# Changing a nanobody against a Mycolicibacterium PASTA domain-containing protein

The target is a PASTA domain-containing protein from Mycolicibacterium, possibly a single domain of it.

Target sequence: MKKLLVAAMTVGMAVASSSTAAAEPSWTMPNLVGMDLQGAQDAIQSLTRGAVWFSGSTDLTGKGRAQIIDRNWQVCTSTPAAGATITTSTAVRFGVVRDTEKCP

Starting nanobody, numbered sequentially along the chain: QVQLVESGGGLVQAGGSLRLSCAASGRTFYIYKMGWFRQAPGKEREFVAAILWSSGTTYYADSVKGRFTISRDNAKNTVYLQMNSLKPEDTAVYYCAAARKVPYGGDSEYKLYWGQGTQVTVSS

The two are predicted to dock like this:
């Protein structure tokens, strides 16, 4: 149980049909471009009431700089893009640069 | 590696209470959030409650809001689930879960960890 979960599974989700066939909760991805990364992460948690377990991020400059303090980074892109439907199985990621840099 | 060790499950009468605990050990730096999921027989695993580790902000599934309370002890890397006013439909295996941030190679990825599960049975 040490693998990054980005591709492996949704939390608690299985292909087996539920006895209730209950609709999976879904949300509309907001436009978070221009926010700092901490604010974008918090917005996903608030929107989904914690059901989307995490959202990842990537330094778009190619400089290999990990995002340790999220508020020092700004969001340039999101996957999925604003307007898309997200569920608990959706891998949400932000493309970021430092708050002092320009989005490419 | 993070290990999650759960305790506190058992059999209880409807209307009763139980308190679950889950302690994280190992590589616990950068824990982003911890929480609880449950799986009843024949059902999908479902979200119950979560707590964001740094802020203490909590979230609950609608089915448990007002009855369950998640809390934490940061010094012990431990999360608790106080379950009050238990109902037979709360019967399930309860799993502790943790997300740990893994800053690597220009990314912040997250790893998901699960406990072994603890049975909660609510009799009428």
């Amino acid at each position: 149980m040490k693998k990054l979960l980005v591709a492996a599974m949704t939390v608690g989700m299985a292909v087996a049909s539920s006895s209730t066939a209950a609709a999976e909760p879904s949300w509309t991805m907001p436009n978070l471009v221009g926010m700092d990364l901490q604010g974008a992460q918090d917005a996903i948690q608030s929107l989904t009431r914690g059901a989307v377990w995490f959202s990842g991020s990537t330094d778009l400059t190619g400089k290999g700089r990990a995002q340790i303090i999220d508020r020092n980074w700004q969001v340039c892109t999101s996957t999925p893009a604003a307007g898309a439907t997200i569920t608990t199985s959706t891998a949400v990621r932000f493309g970021v640069v430092r708050d002092t840099e320009k989005c490419p | 590696q993070v290990q999650l060790v759960e305790s506190g499950g058992g059999l209880v009468q409807a209307g009763g209470s139980l308190r679950l605990s889950c302690a994280a050990s190992g590589r616990t730096f950068y824990i982003y959030k911890m929480g609880w999921f449950r799986q009843a027989p024949g059902k999908e695993r479902e979200f119950v409650a979560a707590i964001l580790w740094s802020s203490g902000t909590t979230y609950y599934a609608d089915s448990v809001k007002g009855r369950f309370t998640i809390s934490r002890d940061n010094a012990k890397n431990t999360v608790y689930l106080q379950m009050n006013s238990l109902k037979p439909e709360d019967t399930a295996v309860y799993y502790c879960a943790a997300a740990r941030k893994v800053p690597y190679g220009g990314d912040s990825e997250y790893k998901l960890y699960w406990g072994q599960g603890t049975q909660v049975t609510v009799s009428s």

All structures here, and every gain or loss of binding, come from computation and have not been checked by experiment.

## Y to L at position 59

The first mutant is compared with the starting nanobody, our initial reference. Binder Y59, in CDR2, lies against target Q45, S46, R49 and G50.

With leucine here, the modelled interaction gets much weaker. No reliable binding pose emerges, so there are no new contacts to interpret. Leucine is probably too small to replace the broad aromatic surface.

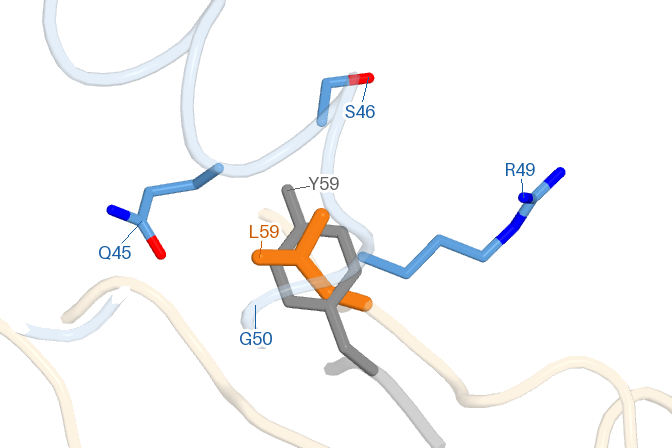
Y to L at position 59 with target Q45, S46, R49 and G50; in close-ups the old side chain is gray, the new one orange and the target's residues blue. Throughout, dashed lines are the polar contacts of just the one model drawn; a bond that most other predictions lack is treated as absent in the text.

## K to Y at position 111

Binder K111, in CDR3, has no lasting contact with the target.

The change is predicted to be strongly deleterious, and the mutant cannot be placed on the target with confidence. The contacts offer no explanation, though an effect on the shape of CDR3 is possible.

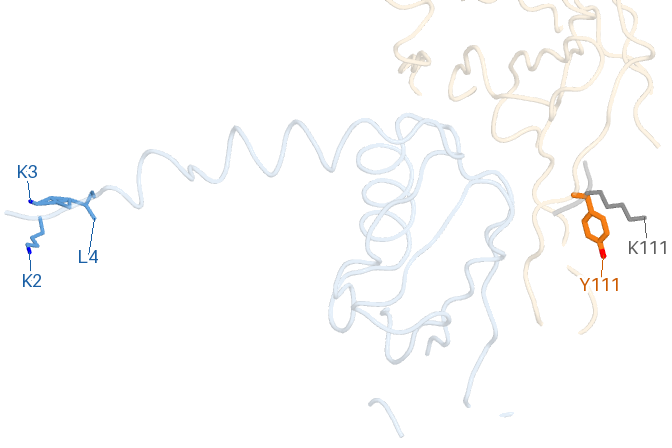
K to Y at position 111, shown with target K2, K3 and L4.

## A to F at position 99

The methyl group of binder A99, in CDR3, rests against target W53.

The phenylalanine mutant is a far poorer predicted binder, and its pose is uncertain. Several binder side chains already surround W53, so there is probably no room for another ring.

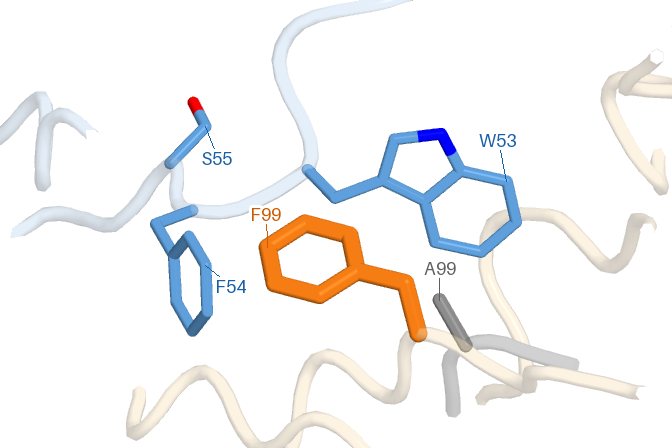
A to F at position 99, shown with target W53, F54 and S55.

## L to F at position 112

Binder L112, late in CDR3, also touches target W53.

This mutant underperforms badly in silico, with no dependable model of the complex. Both residues are hydrophobic, which suggests that the trouble lies in the ring's size or shape.

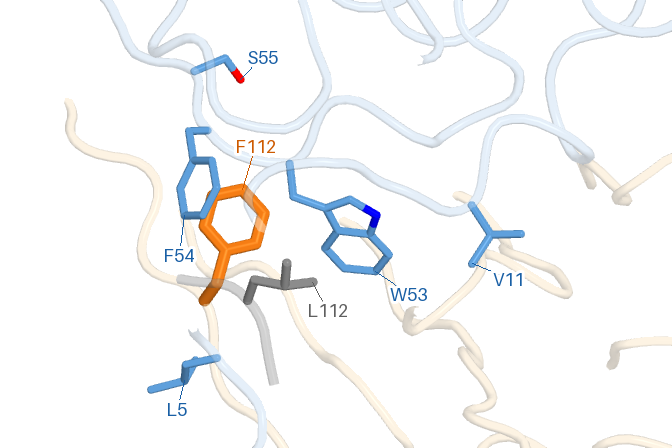
L to F at position 112, shown with target L5, V11, W53, F54 and S55.

## P to F at position 103

Binder P103, in CDR3, contacts I68 in a target loop.

Phenylalanine is predicted to be beneficial, and this mutant becomes the reference. The ring reaches target A66 as well as I68. Binder D107 loses its packing against target T58, and binder S108 a backbone hydrogen bond to target Q67, but covering more nonpolar surface appears to outweigh both losses.

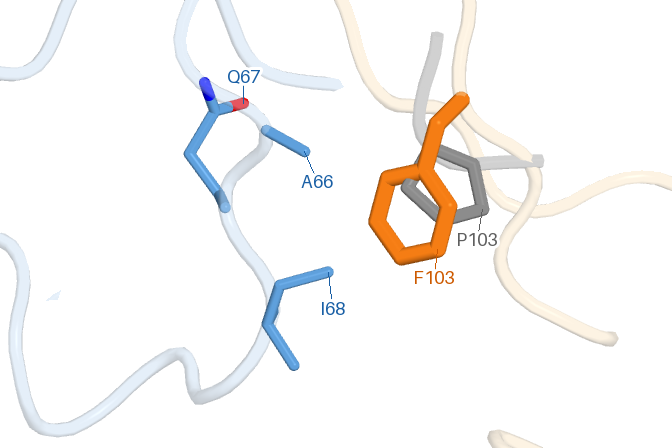
P to F at position 103, shown with target A66, Q67 and I68.

## F to Y at position 103

This change adds a hydroxyl to the binder ring lying on target A66 and I68.

The mutant is predicted to bind more weakly, so F103 stays. Tyrosine keeps both contacts and adds target Q67, while binder D107 packs against target T58 again. These gains do not explain the result; perhaps the hydroxyl is costly to shield from water beside a nonpolar patch.

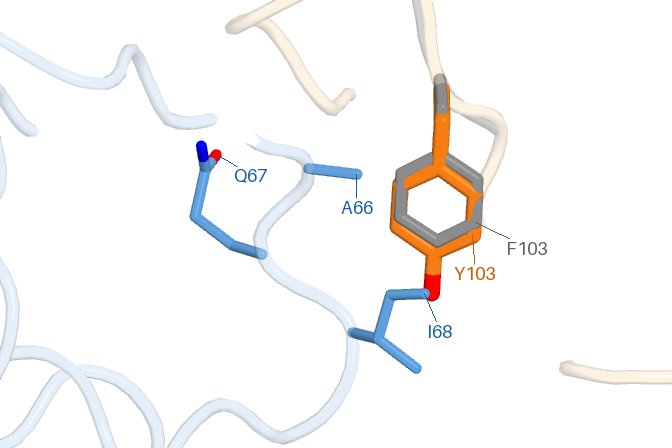
F to Y at position 103, shown with target A66, Q67 and I68.

## G to L at position 106

Binder G106, in CDR3, uses its backbone to hydrogen-bond with target Q67 and with the backbone of target D59.

The modelled interaction gets weaker, and the reference is unchanged. Leucine touches target G64 but makes neither bond. Elsewhere, binder D107 gains packing on target T58, and binder Y32 loses a hydrogen bond to the backbone of target Q41. Glycine's small size and flexibility probably help the loop present its backbone.

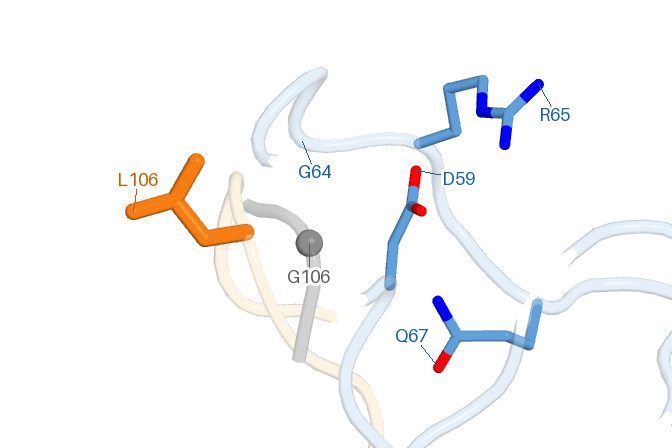
G to L at position 106, shown with target D59, G64, R65 and Q67.

## K to G at position 33

Binder K33, in CDR1, lies along target Q45 and W53. It hydrogen-bonds to Q45 and to the backbone of target G50 and V52.

Removing this side chain is predicted to be highly deleterious. Glycine only grazes W53, and binder Y32 loses its bond to the backbone of target Q41. New contacts from binder D107 to target T58 and binder Y110 to target Q41 do not compensate. Lysine likely serves twice over, packing with its carbon chain and donating hydrogen bonds from its amino group.

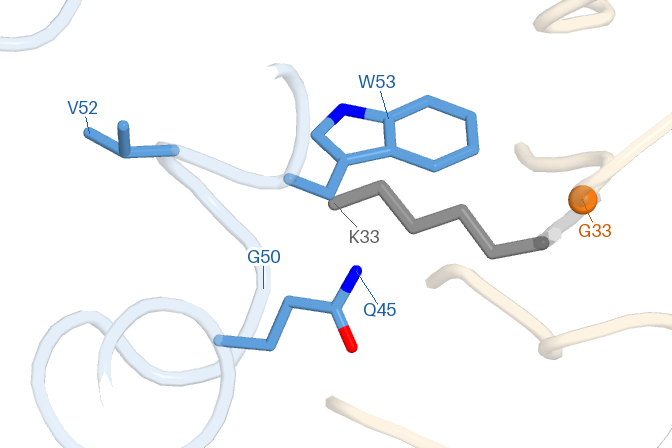
K to G at position 33, shown with target Q45, G50, V52 and W53.

## Y to F at position 110

In the reference, binder Y110 in CDR3 pairs its backbone with that of target S55 and hydrogen-bonds to target D70.

The phenylalanine mutant outperforms the reference in silico and replaces it, now carrying both F103 and F110. The backbone pairing survives, the D70 bond goes, and the ring sits against target Q41 and S55. This packing is apparently worth more than the hydroxyl.

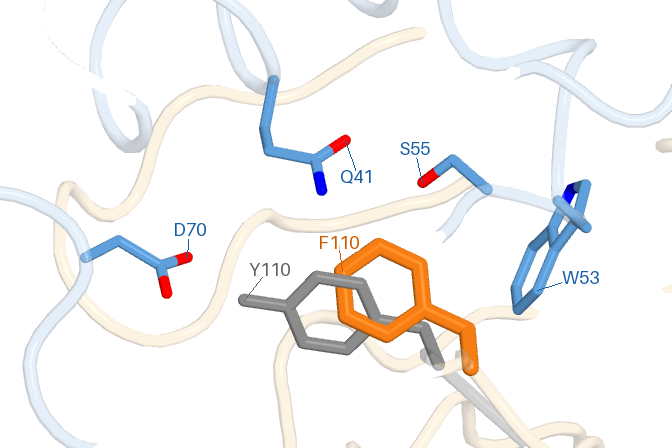
Y to F at position 110, shown with target Q41, W53, S55 and D70.

## G to L at position 106, alongside F110

In the new reference, binder G106 still makes backbone hydrogen bonds to target D59 and Q67.

Leucine gives a poorer predicted binder and is not kept. This time the D59 bond survives, the side chain meets target G62 and G64, and binder S108 gains a hydrogen bond to target S57. Both L106 mutants lose the bond from this position to Q67, making it a plausible common cause.

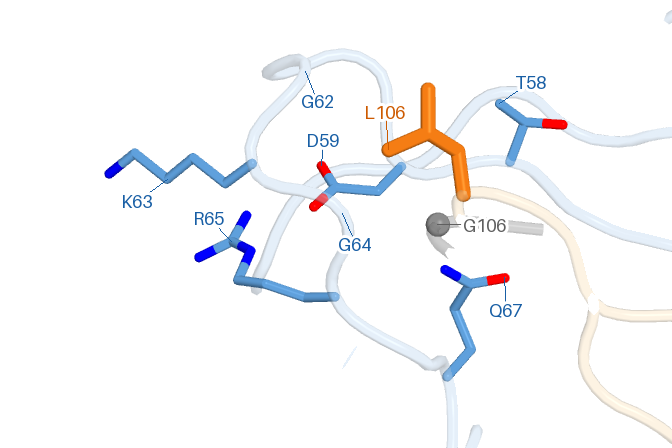
G to L at position 106, shown with target T58, D59, G62, K63, G64, R65 and Q67.

## S to V at position 108

Binder S108, in CDR3, pairs its backbone with that of target S57 and hydrogen-bonds to target Q67.

The valine mutant underperforms in silico, so serine remains. Backbone pairing persists, but valine has no hydroxyl and merely leans on Q67. Nonpolar contact seems a poor substitute for a hydrogen bond here.

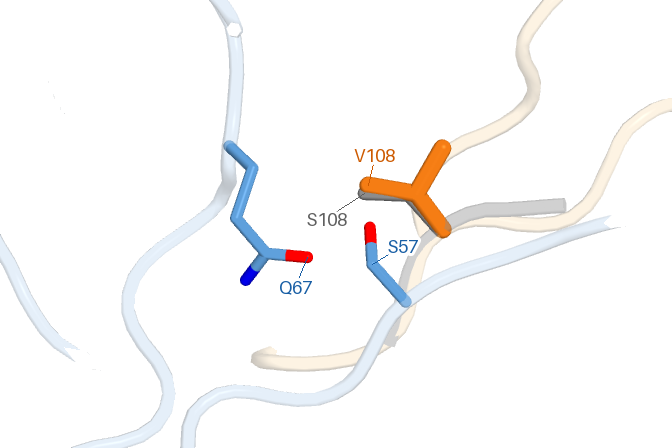
S to V at position 108, shown with target S57 and Q67.

## A to G at position 97

Binder A97, at the base of CDR3, sits against target W53.

Glycine is predicted to be deleterious and is not adopted. It hardly reaches W53, and binder Y32 loses its packing against target Q41. Deleting the methyl probably leaves a gap and may loosen the loop's base.

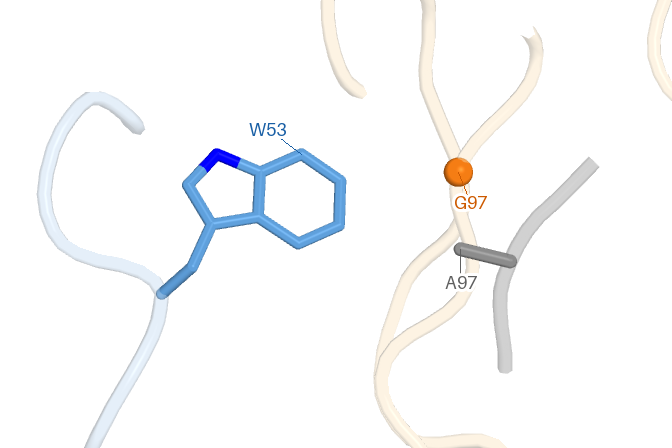
A to G at position 97, shown with target W53.

## D to L at position 107

Binder D107, in CDR3, hydrogen-bonds to target T58.

The change is predicted to be neutral, and the reference stands. Leucine only brushes target S57, T58, Q67 and R93. Binder G106 gains a backbone hydrogen bond to T58, while binder L112 loses contact with target F54. The aspartate's bond appears dispensable, or its loss is offset.

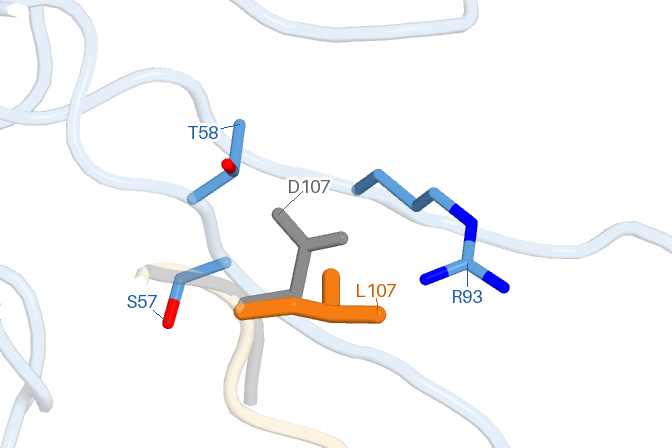
D to L at position 107, shown with target S57, T58 and R93.

## D to Y at position 107

Here an aromatic ring replaces the same binder aspartate, the hydrogen-bond partner of target T58.

The modelled interaction stays about as strong, and D107 is retained. Tyrosine lies against T58 without the hydrogen bond. Three very different side chains fare alike, suggesting a tolerant position.

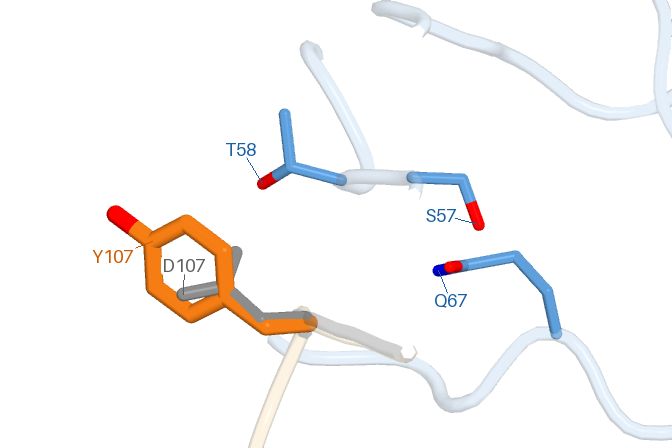
D to Y at position 107, shown with target S57, T58 and Q67.

## L to Y at position 52

Binder L52, in CDR2, contacts Q45 on a target helix.

The mutant is predicted to bind far more weakly, so leucine stays. Tyrosine instead touches target Q38 and D42 and hydrogen-bonds to D42. Meanwhile binder Y32 loses its hydrogen bonds to D42 and the target Q41 backbone, along with its packing on Q45. The bulkier residue seems to gain its contacts at Y32's expense.

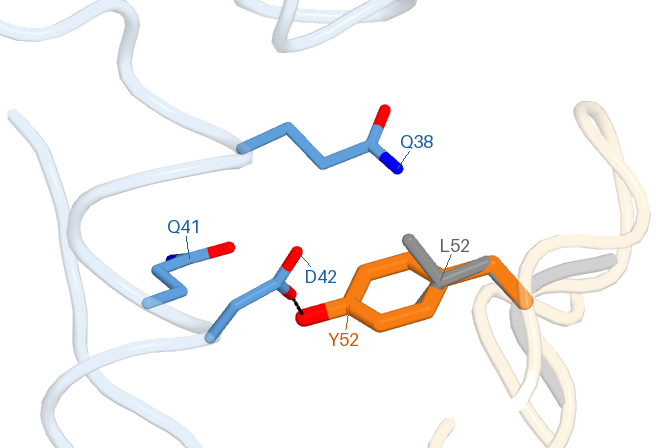
L to Y at position 52, shown with target Q38, Q41 and D42, with the old binder laid onto the new pose.

## E to W at position 109

In the reference, binder E109 in CDR3 has only glancing contact with target S55, G56 and R93.

The tryptophan mutant is predicted to bind more tightly and becomes the reference. It skims the same three residues just as lightly, so the contacts do not explain the gain.

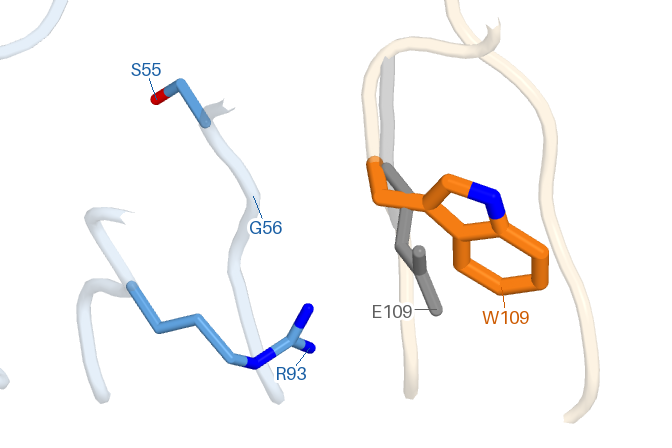
E to W at position 109, shown with target S55, G56 and R93.

## The resulting nanobody

The best design carries three changes: P to F at position 103, E to W at position 109 and Y to F at position 110. It is a far better predicted binder than the start, and its interface is modelled with confidence.

Final sequence: QVQLVESGGGLVQAGGSLRLSCAASGRTFYIYKMGWFRQAPGKEREFVAAILWSSGTTYYADSVKGRFTISRDNAKNTVYLQMNSLKPEDTAVYYCAAARKVFYGGDSWFKLYWGQGTQVTVSS

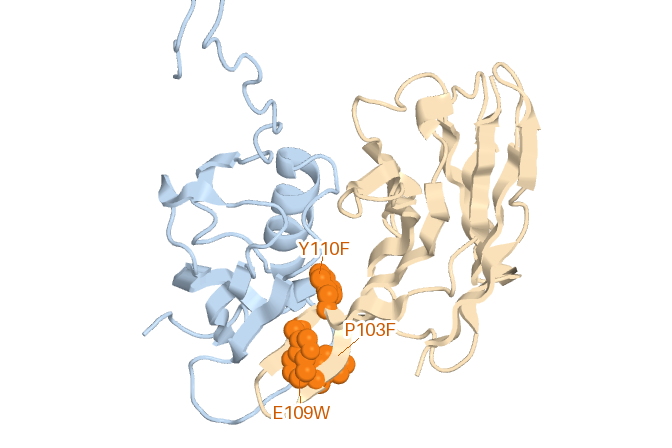
The whole final complex, with the target pale blue, the binder pale orange and the side chains that differ from the start as orange spheres.

## What this target wants from a binder

The predictions favor a close fit around target W53, supplied by binder K33, F37, F47, A97, A99 and L112. Lysine at 33 also provides hydrogen bonds. Keep alanine at 97 and 99 and leucine at 112, avoiding glycine at 97 and phenylalanine at the other two.

Along the target helix, the models favor tyrosine at binder position 59 and leucine at 52, which leaves binder Y32 in contact with target Q41, D42 and Q45. Salt bridges from binder D62 to target R49 and binder K101 to target D70 are present but untested.

In CDR3, binder G106, S108 and F110 pair their backbones with target D59, S57 and S55. The predictions favor glycine at 106 and serine at 108, both bonded to target Q67, over hydrophobic replacements. They prefer phenylalanine to tyrosine at 103, against target A66 and I68, and at 110, against target Q41 and S55. Position 107 tolerates varied side chains. For reasons the contacts do not reveal, the predictions favor tryptophan at 109 and strongly disfavor tyrosine in place of K111.